# Reading a Helical Interface on FliS, One Substitution at a Time

How does a small protein hold on to a surface that is greasy along its middle and dotted with charged and polar groups around it? Oily side chains must cover the greasy part without stranding a charge there, while the polar groups need partners of their own. That is the problem posed by this site on FliS, a flagellar protein from Sporosarcina. FliS is best known as the chaperone that guards flagellin before export.

The target chain, which may be one domain of the protein, reads: MYIKRAIEVYQTTASTTTPTIDSIIQLLNEMSSLLSETQATTERVANPDVTEPLKKLQYVLFELMGVVDQRSEEGKRLVLQYVVINQSLLTVQLHKYYELLPEIREQLDQLAEAWSEARQNQRRERFTTNSL

The binder is a minibinder of 73 residues, and its starting sequence reads: SELNILKNAIKAYKELIEKTDDAKEKLEALELYLKFLKIFLKISDDEEVKKIVREAEKEVKEAEKEVEEEIEQ

Predicted structure:
């Protein structure tokens, strides 16, 4: 339900620049994959340089935040969730608190799952309406 | 509490920028900071945040000039 409202918020912004649900899910999965690679590096290398992957993740987060209609309560909550994830990335970058990486991955995976559920519900709703 | 989360992120970006010595990397950190502040402004619509945004825009401009000068050298 929460993500269903976020889809509606995305769809009410400028249509030519609004990402599709599939694009959002793909970005979140790619971010999770990049964090998995980054985590593996921190476990393998004594002084890992994680600056570039964490910076890339922040750019993607800001793109996701930028297309949300923040005027709605649901849009504001979604942006704040992205902000919390971004804060965790900064904590890793500044203080090398690599223990956060699995938690960040879990948050991204939960978001991707919520978007996937919202997409599936939208498809079911469309078929139900058309069957009459 | 959501305001505190946003203000902690501002503090973290300022720390990152201060720790960065390379002009190009400093510009990239400042650009991320400015992007964050503009999102924060949309949430809060606060006059104090508008002032911080204008200050950050000046810092980005100065950092852009510094990067341009290093390339020309």
């Amino acid at each position: 339900m929460y993500i269903k409202r976020a889809i509606e918020v995305y769809q009410t912004t400028a249509s030519t620049t609004t990402p599709t649900i599939d694009s959002i899910i793909q970005l979140l999965n790619e971010m999770s994959s990049l964090l998995s690679e980054t985590q593996a590096t921190t476990e393998r290398v004594a002084n890992p340089d994680v600056t570039e992957p964490l910076k890339k993740l922040q750019y993607v987060l800001f793109e996701l935040m930028g297309v949300v209609d923040q005027r709605s309560e649901e849009g504001k909550r979604l942006v704040l969730q992205y902000v919390v994830i971004n804060q965790s990335l900064l904590t890793v970058q500044l203080h090398k608190y690599y223990e956060l990486l699995p938690e960040i991955r879990e948050q991204l995976d939960q978001l991707a799952e919520a978007w996937s559920e919202a997409r599936q519900n939208q498809r079911r709703e469309r078929f139900t309406t058309n069957s009459l | 509490s959501e305001l505190n989360i946003l203000k902690n992120a501002i503090k973290a970006y300022k720390e990152l920028i201060e720790k960065t010595d390379d002009a190009k990397e400093k510009l990239e950190a400042l650009e991320l900071y400015l992007k964050f502040l503009k999102i924060f402004l949309k949430i809060s619509d606060d006059e104090e945040v508008k002032k911080i945004v204008r200050e950050a825009e000046k810092e980005v401009k100065e950092a852009e000039k510094e990067v341009e000068e290093e390339i020309e050298q």

Every structure and every outcome below is computed, taken from how a structure prediction model scores the interface, and none is measured.

In the starting model, two binder helices lie against the target. On helix 1, A12 and Y13 sit on the target's L90, L16 reaches Q93 and L94, and Y13 also hydrogen-bonds to Q58 and N86. On helix 2, L32, F36 and I39 cover the target's F62 along with its neighbors, I43 rests on V79, and E28 forms a salt bridge with K55. Each step below changes one or two binder residues in the current lead, the best design so far.

## 1. A29Y

A29 is a small residue on the binder's helix 2. What happens if it becomes a large aromatic one that also carries a hydroxyl group?

The new design scores above the starting one, so A29Y is kept and becomes part of the current lead. A29 has no steady contact with the target. Y29 lies against the target's K55 and Q93 and hydrogen-bonds to Q93. A likely reason is size: tyrosine is big enough to reach a surface that alanine leaves alone, and polar enough to pair with a glutamine.

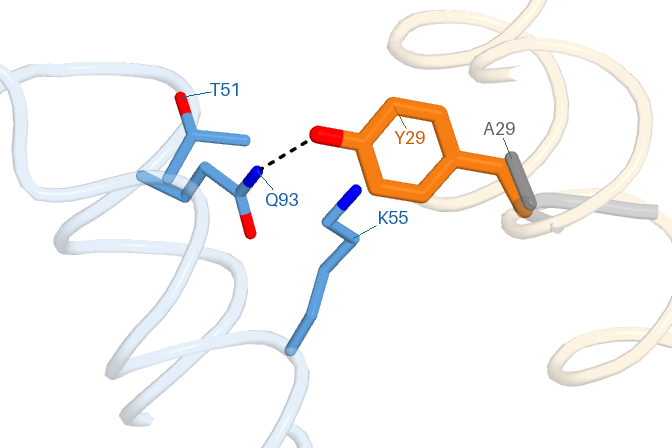
Close-up of A29Y, with the old side chain gray, the new one orange, and the target's T51, K55 and Q93 in blue. These views use one predicted model apiece and draw its polar contacts as dashes; the discussion ignores those that don't recur across predictions.

## 2. E25D and E28D

Two acids on helix 2, E25 and E28, are each shortened by one carbon while keeping their negative charge. Does so small a trim matter?

By the model, the pair is more likely to bind than the current lead, and both substitutions are carried forward. E25 has only a marginal contact with the target's K55, whereas D25 forms a salt bridge with it, despite sitting near the like-charged E52. D28 keeps the salt bridge and the packing that E28 already has with K55. Elsewhere, the binder's E31 gains a hydrogen bond to Y59. The gain may come from two acids now sharing one lysine, but the two changes arrive together and cannot be credited separately.

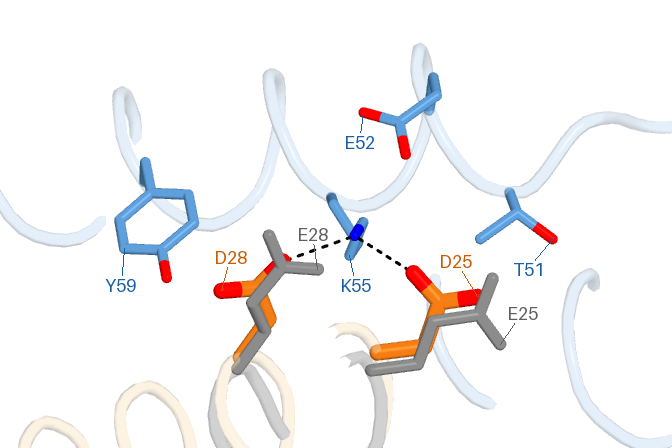
Close-up of E25D and E28D, with the target's T51, E52, K55 and Y59.

## 3. E15D and L32R

On helix 1, E15 becomes the shorter acid D15. On helix 2, the oily L32 becomes R32, long and positively charged. Can the interface absorb both?

This version scores far below the current lead, which stays as it was. Before the change, E15 lies against the target's L94, and L32 covers Q58, Y59 and F62. Afterwards the model cannot settle on a reliable placement for either new residue, so there are no new contacts to interpret. Putting a charge where leucine met an aromatic ring is the more drastic change and the likelier culprit, though the pair does not prove it.

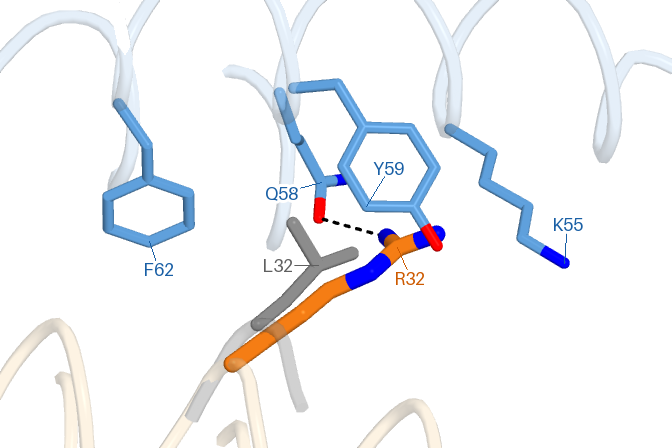
Close-up of L32R, with the target's K55, Q58, Y59 and F62.

## 4. N8D

N8 sits on helix 1 near the target's Q87. What does swapping its neutral amide for a negative charge of nearly the same size do?

Almost nothing: the design scores level with the current lead, and N8D is not adopted. N8 makes only a glancing contact with Q87, while the backbone of D8 hydrogen-bonds to it. Because that bond comes from the backbone, the new side chain is not what makes it. One extra bond at this spot does not seem to count for much in the prediction.

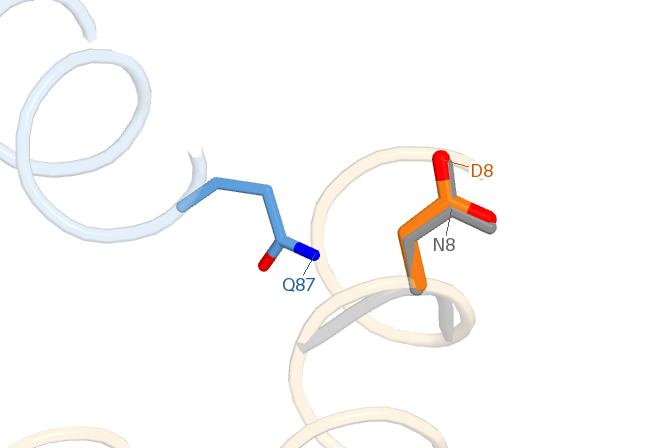
Close-up of N8D, with the target's Q87.

## 5. A9G and L30V

A9 on helix 1 loses its only side-chain carbon, and L30 on helix 2 becomes the smaller, branched V30. Would you expect trimming to help or to hurt?

The calculation favors the pair over the current lead, and both substitutions are kept. The contacts at the two positions do not say why. G9 touches the target's Q87 as lightly as A9 does, and neither L30 nor V30 has a steady contact with the target. The differences appear elsewhere: the binder's F40 now lies against V83, and D45 forms a salt bridge with K76. How the substitutions might lead to those contacts remains unexplained, as does the share each one has in the result.

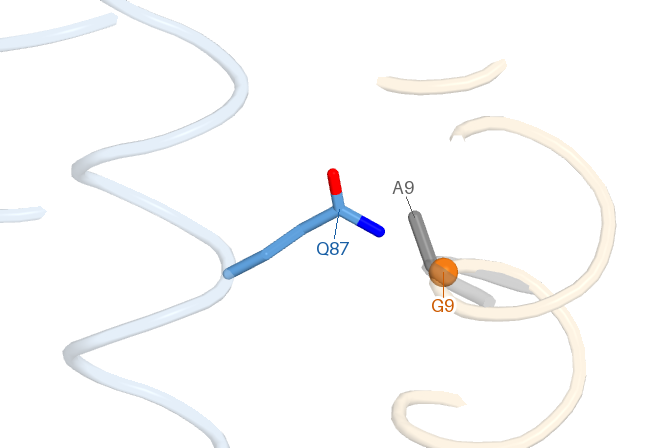
Close-up of A9G, with the target's Q87.

## 6. E15R and K35N

Here E15 on helix 1 switches from negative to positive, and K35 on helix 2 gives up its charge for a shorter amide. Does the site care about either charge?

Apparently not much, since the result is a match for the current lead, which is retained. R15 still rests on the target's L94, as E15 does. K35 lies against Y59 and F62, and N35 keeps only F62. Other contacts shift too: E2 reaches L80 and the backbone of D28 bonds to Y59, while I43 loses V79 and D45 loses its salt bridge with K76. Gains and losses may simply offset each other.

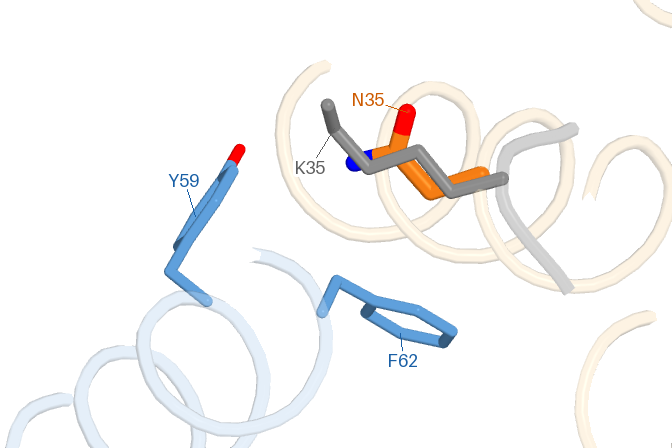
Close-up of K35N, with the target's Y59 and F62.

## 7. Y13F and E31I

Y13 on helix 1 loses its hydroxyl, and E31 on helix 2 trades its charge for an oily side chain. What are those polar groups worth?

Little, by this calculation: the design is neither better nor worse than the current lead, and neither substitution is taken up. Y13 hydrogen-bonds to the target's Q58 and N86 and packs against L90; F13 keeps only the packing. E31 both bonds to and packs on Y59, and I31 again keeps just the packing, with D28 now touching Y59 as well. The preserved nonpolar contact may be enough to hold the score steady.

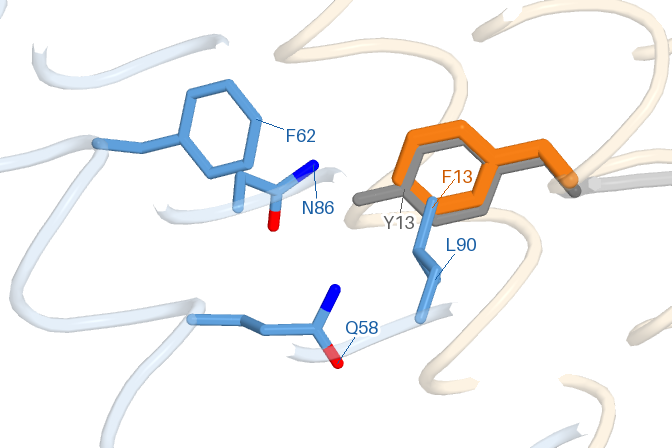
Close-up of Y13F, with the target's Q58, F62, N86 and L90.

## 8. E15Q and I39E

E15 loses its charge but barely changes size, while I39 on helix 2, an oily residue, becomes acidic. Is a charge at position 39 a disaster?

It is predicted to be harmless in this pairing, with a score about equal to that of the current lead, which does not change. Q15 stays against the target's L94. E39 still packs on F62 and M65, and it adds a hydrogen bond to Q70. E2 gains contact with L80, whereas F40 loses V83 and D45 loses K76. Perhaps a polar neighbor such as Q70 makes the acid tolerable here.

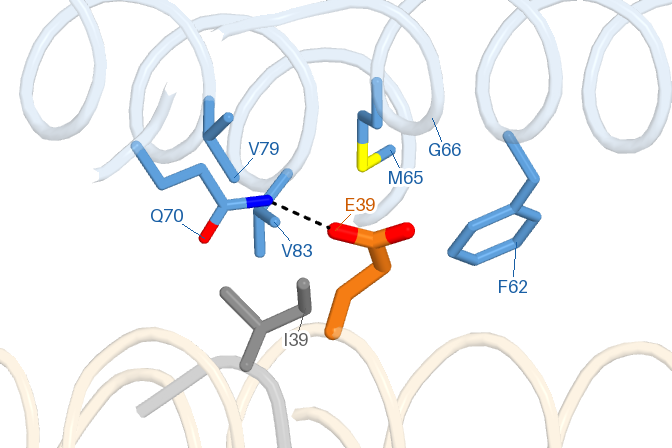
Close-up of I39E, with the target's F62, M65, G66, Q70, V79 and V83.

## 9. I5L and E15L

I5 on helix 1 is exchanged for leucine, its isomer, and E15 becomes leucine too. Does more grease on this helix pay?

The score barely moves from that of the current lead, so the design is set aside. The backbone of I5 hydrogen-bonds to the target's Q87; L5 instead packs against V83 and V84. L15 lies on L94 just as E15 does, while F36 on helix 2 loses its contact with V83. One oily contact gained and another lost may explain why the total hardly changes.

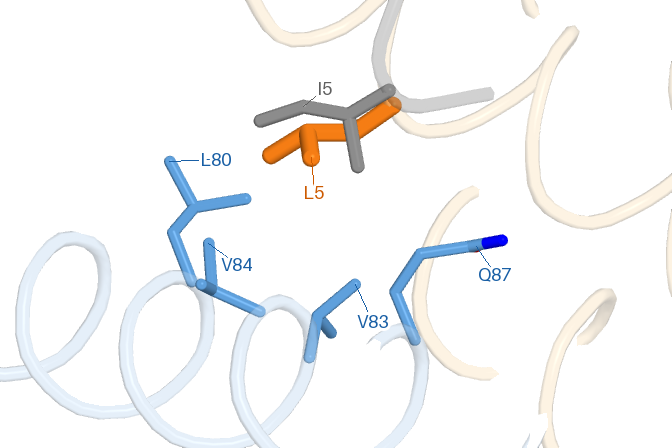
Close-up of I5L, with the target's L80, V83, V84 and Q87.

## 10. N8D again

The same substitution returns, now in a lead that carries G9 and V30. Does the new background change its effect?

It does not: N8D is again on par with the current lead and is not carried forward. This time D8 touches the target's Q87 as lightly as N8 does, without the backbone hydrogen bond seen in step 4. With that bond or without it, the outcome is the same, which suggests that position 8 has little influence.

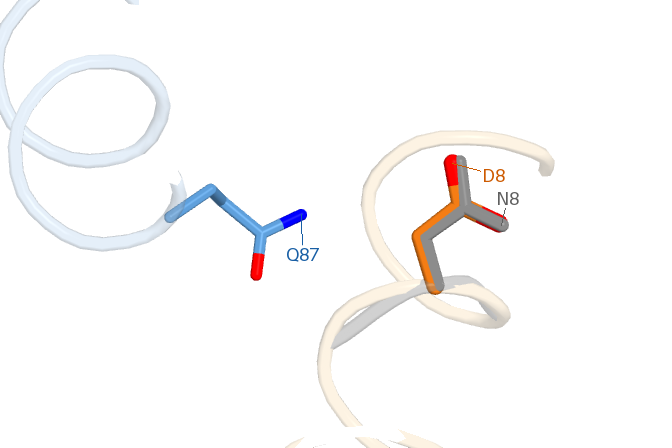
Close-up of N8D in the later lead, with the target's Q87.

## 11. G9E and K35D

G9 on helix 1 receives a long acidic side chain, and K35 on helix 2 flips from positive to negative. Will the added reach at position 9 earn its place?

Not visibly, as the score stays close to that of the current lead, and G9 and K35 remain. E9 hydrogen-bonds to the target's N86 and packs on Q87 and L90, where G9 has only a slight contact with Q87. D35 keeps F62 but gives up Y59. I5 gains V84, and E31 loses its hydrogen bond to Y59. New contacts at one end may be paid for at the other.

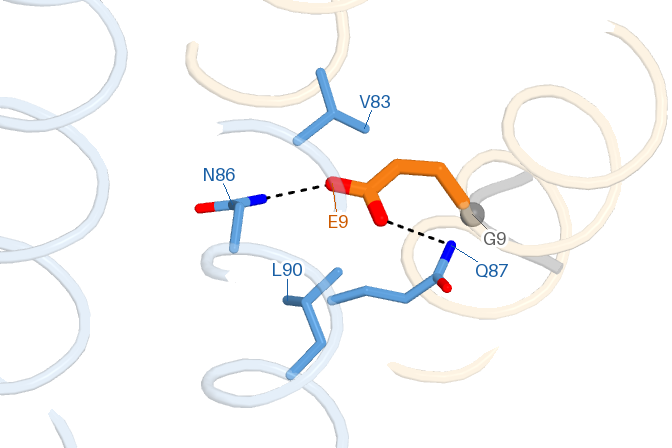
Close-up of G9E, with the target's V83, N86, Q87 and L90.

## 12. I5N and G9N

Two asparagines enter helix 1, one replacing the oily I5 and one replacing G9. Can polar side chains do the work here?

The pair makes a poorer predicted binder than the current lead, which stands. N9 looks busy, with hydrogen bonds to the target's N86 and Q87 from its side chain and another to Q87 from its backbone. N5, however, loses the backbone bond that I5 makes to Q87 and only grazes L80, V83 and V84. A polar amide beside three oily residues is a plausible cause, although the two substitutions are not tested apart.

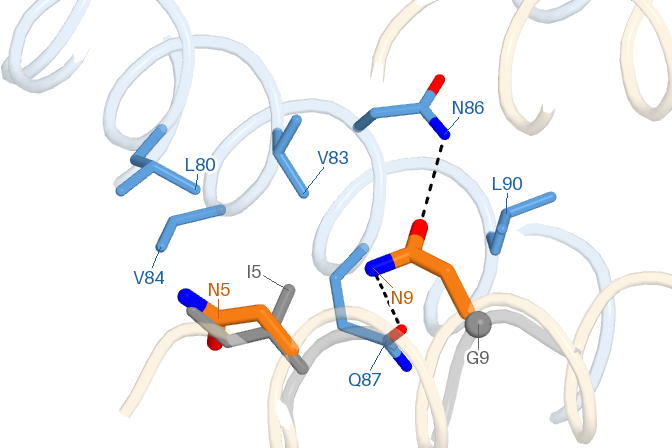
Close-up of I5N and G9N, with the target's L80, V83, V84, N86, Q87 and L90.

## 13. D25E and L34I

D25 goes back to the longer glutamate, and L34, also on helix 2, becomes its isomer isoleucine. Does the length of the acid matter on its own?

There is no clear sign of it: the design scores about the same as the current lead, and D25 and L34 stay. E25 keeps the salt bridge with the target's K55 and the same uneasy closeness to E52. Neither L34 nor I34 has a steady contact with the target. The negative charge, common to both versions of position 25, is probably what matters more.

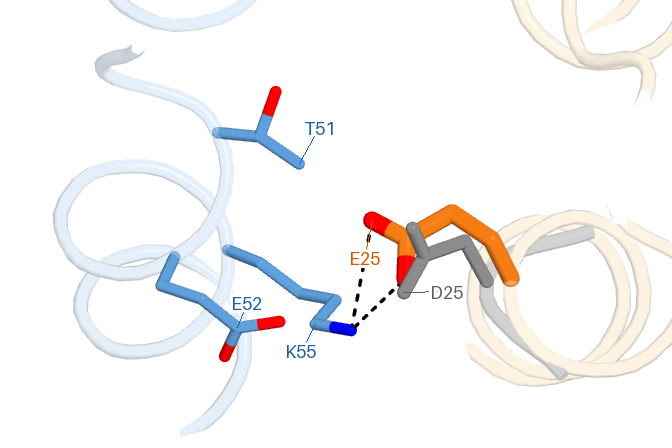
Close-up of D25E, with the target's T51, E52 and K55.

## 14. E31D

E31 on helix 2 is shortened to aspartate, with nothing else changed. Is the missing carbon noticed?

Hardly, for the score is practically that of the current lead, and E31 is retained. Both E31 and D31 hydrogen-bond to the target's Y59 and pack against it. With charge and contacts both preserved, an even result is unsurprising.

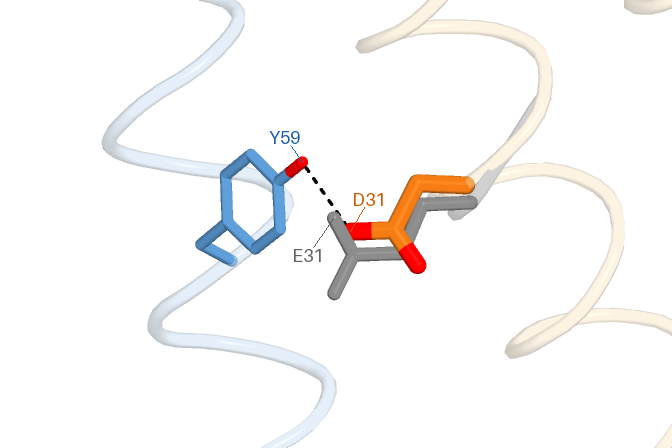
Close-up of E31D, with the target's Y59.

## 15. Y13E and D28Y

An aromatic residue on helix 1 becomes an acid, and an acid on helix 2 becomes aromatic. Does it matter which helix carries which?

The exchange is predicted to be harmful, and the current lead keeps Y13 and D28. E13 still bonds to the target's N86 and packs on L90, but loses Q58. Y28 packs on K55 and bonds to its backbone, yet the salt bridge is gone. K35 finds a new salt bridge with E63 while giving up Y59; E31 loses its bond to Y59, and D45 loses K76. Losing the negative charge beside K55 may be part of the cause, but the pair leaves the blame shared.

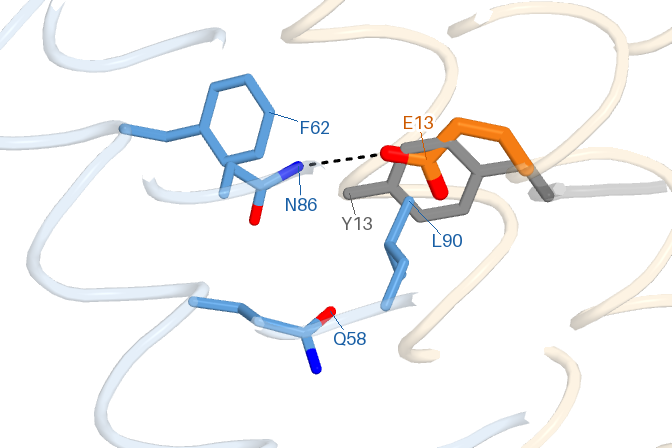
Close-up of Y13E, with the target's Q58, F62, N86 and L90.

## 16. K35V and I43E

On helix 2, the charged K35 turns oily and the oily I43 turns acidic. How does the far end of the helix respond?

The calculation disfavors this pair, which scores below the current lead and is not adopted. V35 keeps the target's F62 but loses Y59. I43 packs on Q70, K76, V79 and L80, whereas E43 holds on to Q70 alone, and D45 loses its salt bridge with K76. An acid is a poor match for V79 and L80, so I43E is the likelier problem, though not an isolated one.

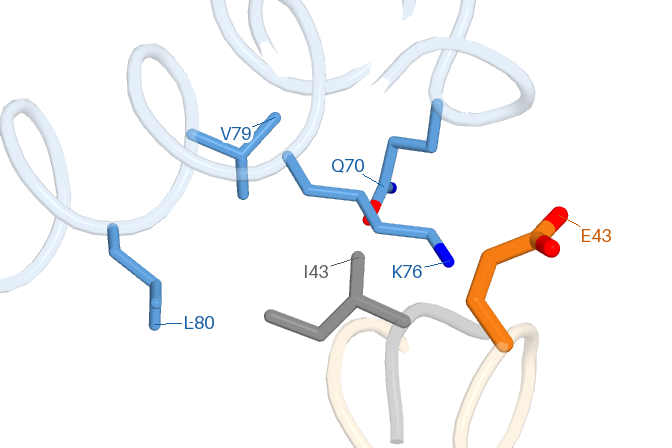
Close-up of I43E, with the target's Q70, K76, V79 and L80.

## The design that comes out on top

The best design overall is the lead reached at step 5. It carries A29Y, E25D, E28D, A9G and L30V, and it scores far above the starting design. Its predicted interface is a confident one.

The final sequence reads: SELNILKNGIKAYKELIEKTDDAKDKLDYVELYLKFLKIFLKISDDEEVKKIVREAEKEVKEAEKEVEEEIEQ

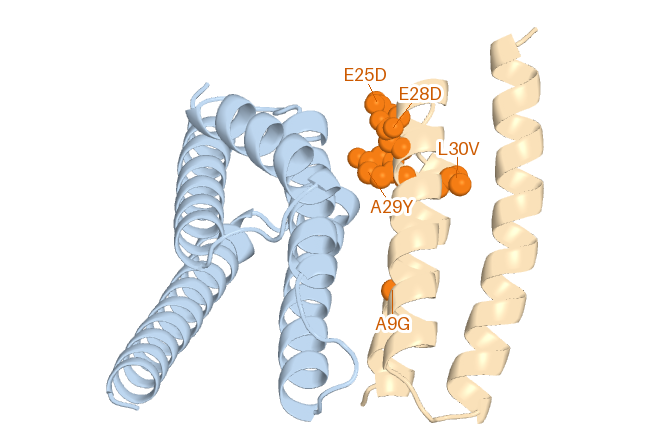
The whole final complex, with the target pale blue, the binder pale orange, and the side chains that differ from the start shown as orange spheres.

## What this target wants from a binder

The predictions favor an oily core on helix 2. L32, F36, I39, F40 and I43 cover the target's F62, M65, V79, L80 and V83. Charge looks risky at 32 and 43, though each was tested only alongside another substitution. Position 39 is more forgiving, since an acid there holds level.

Near the target's K55, the predictions favor negative charge at 25 and 28. Aspartate and glutamate look interchangeable at 25, while tyrosine at 28 belongs to a losing pair. Position 29 gives the clearest lesson, because A29Y is tested alone: a large aromatic residue with a polar tip suits K55 and Q93.

On helix 1, position 5 accepts isoleucine or leucine, while asparagine is suspect. Position 13 should probably stay aromatic; its hydroxyl seems optional, and glutamate appears only in a losing pair. A12 and L16 meet L90, Q93 and L94 but are never varied, so their importance is assumed, not tested.

Other positions leave room to choose. Position 8 takes asparagine or aspartate, and 31 takes either acid and perhaps isoleucine. Position 15 tolerates arginine, glutamine or leucine in pairs that hold level, and 35 does the same with asparagine or aspartate. Above all, the predictions warn against counting contacts: several substitutions add hydrogen bonds without raising the score.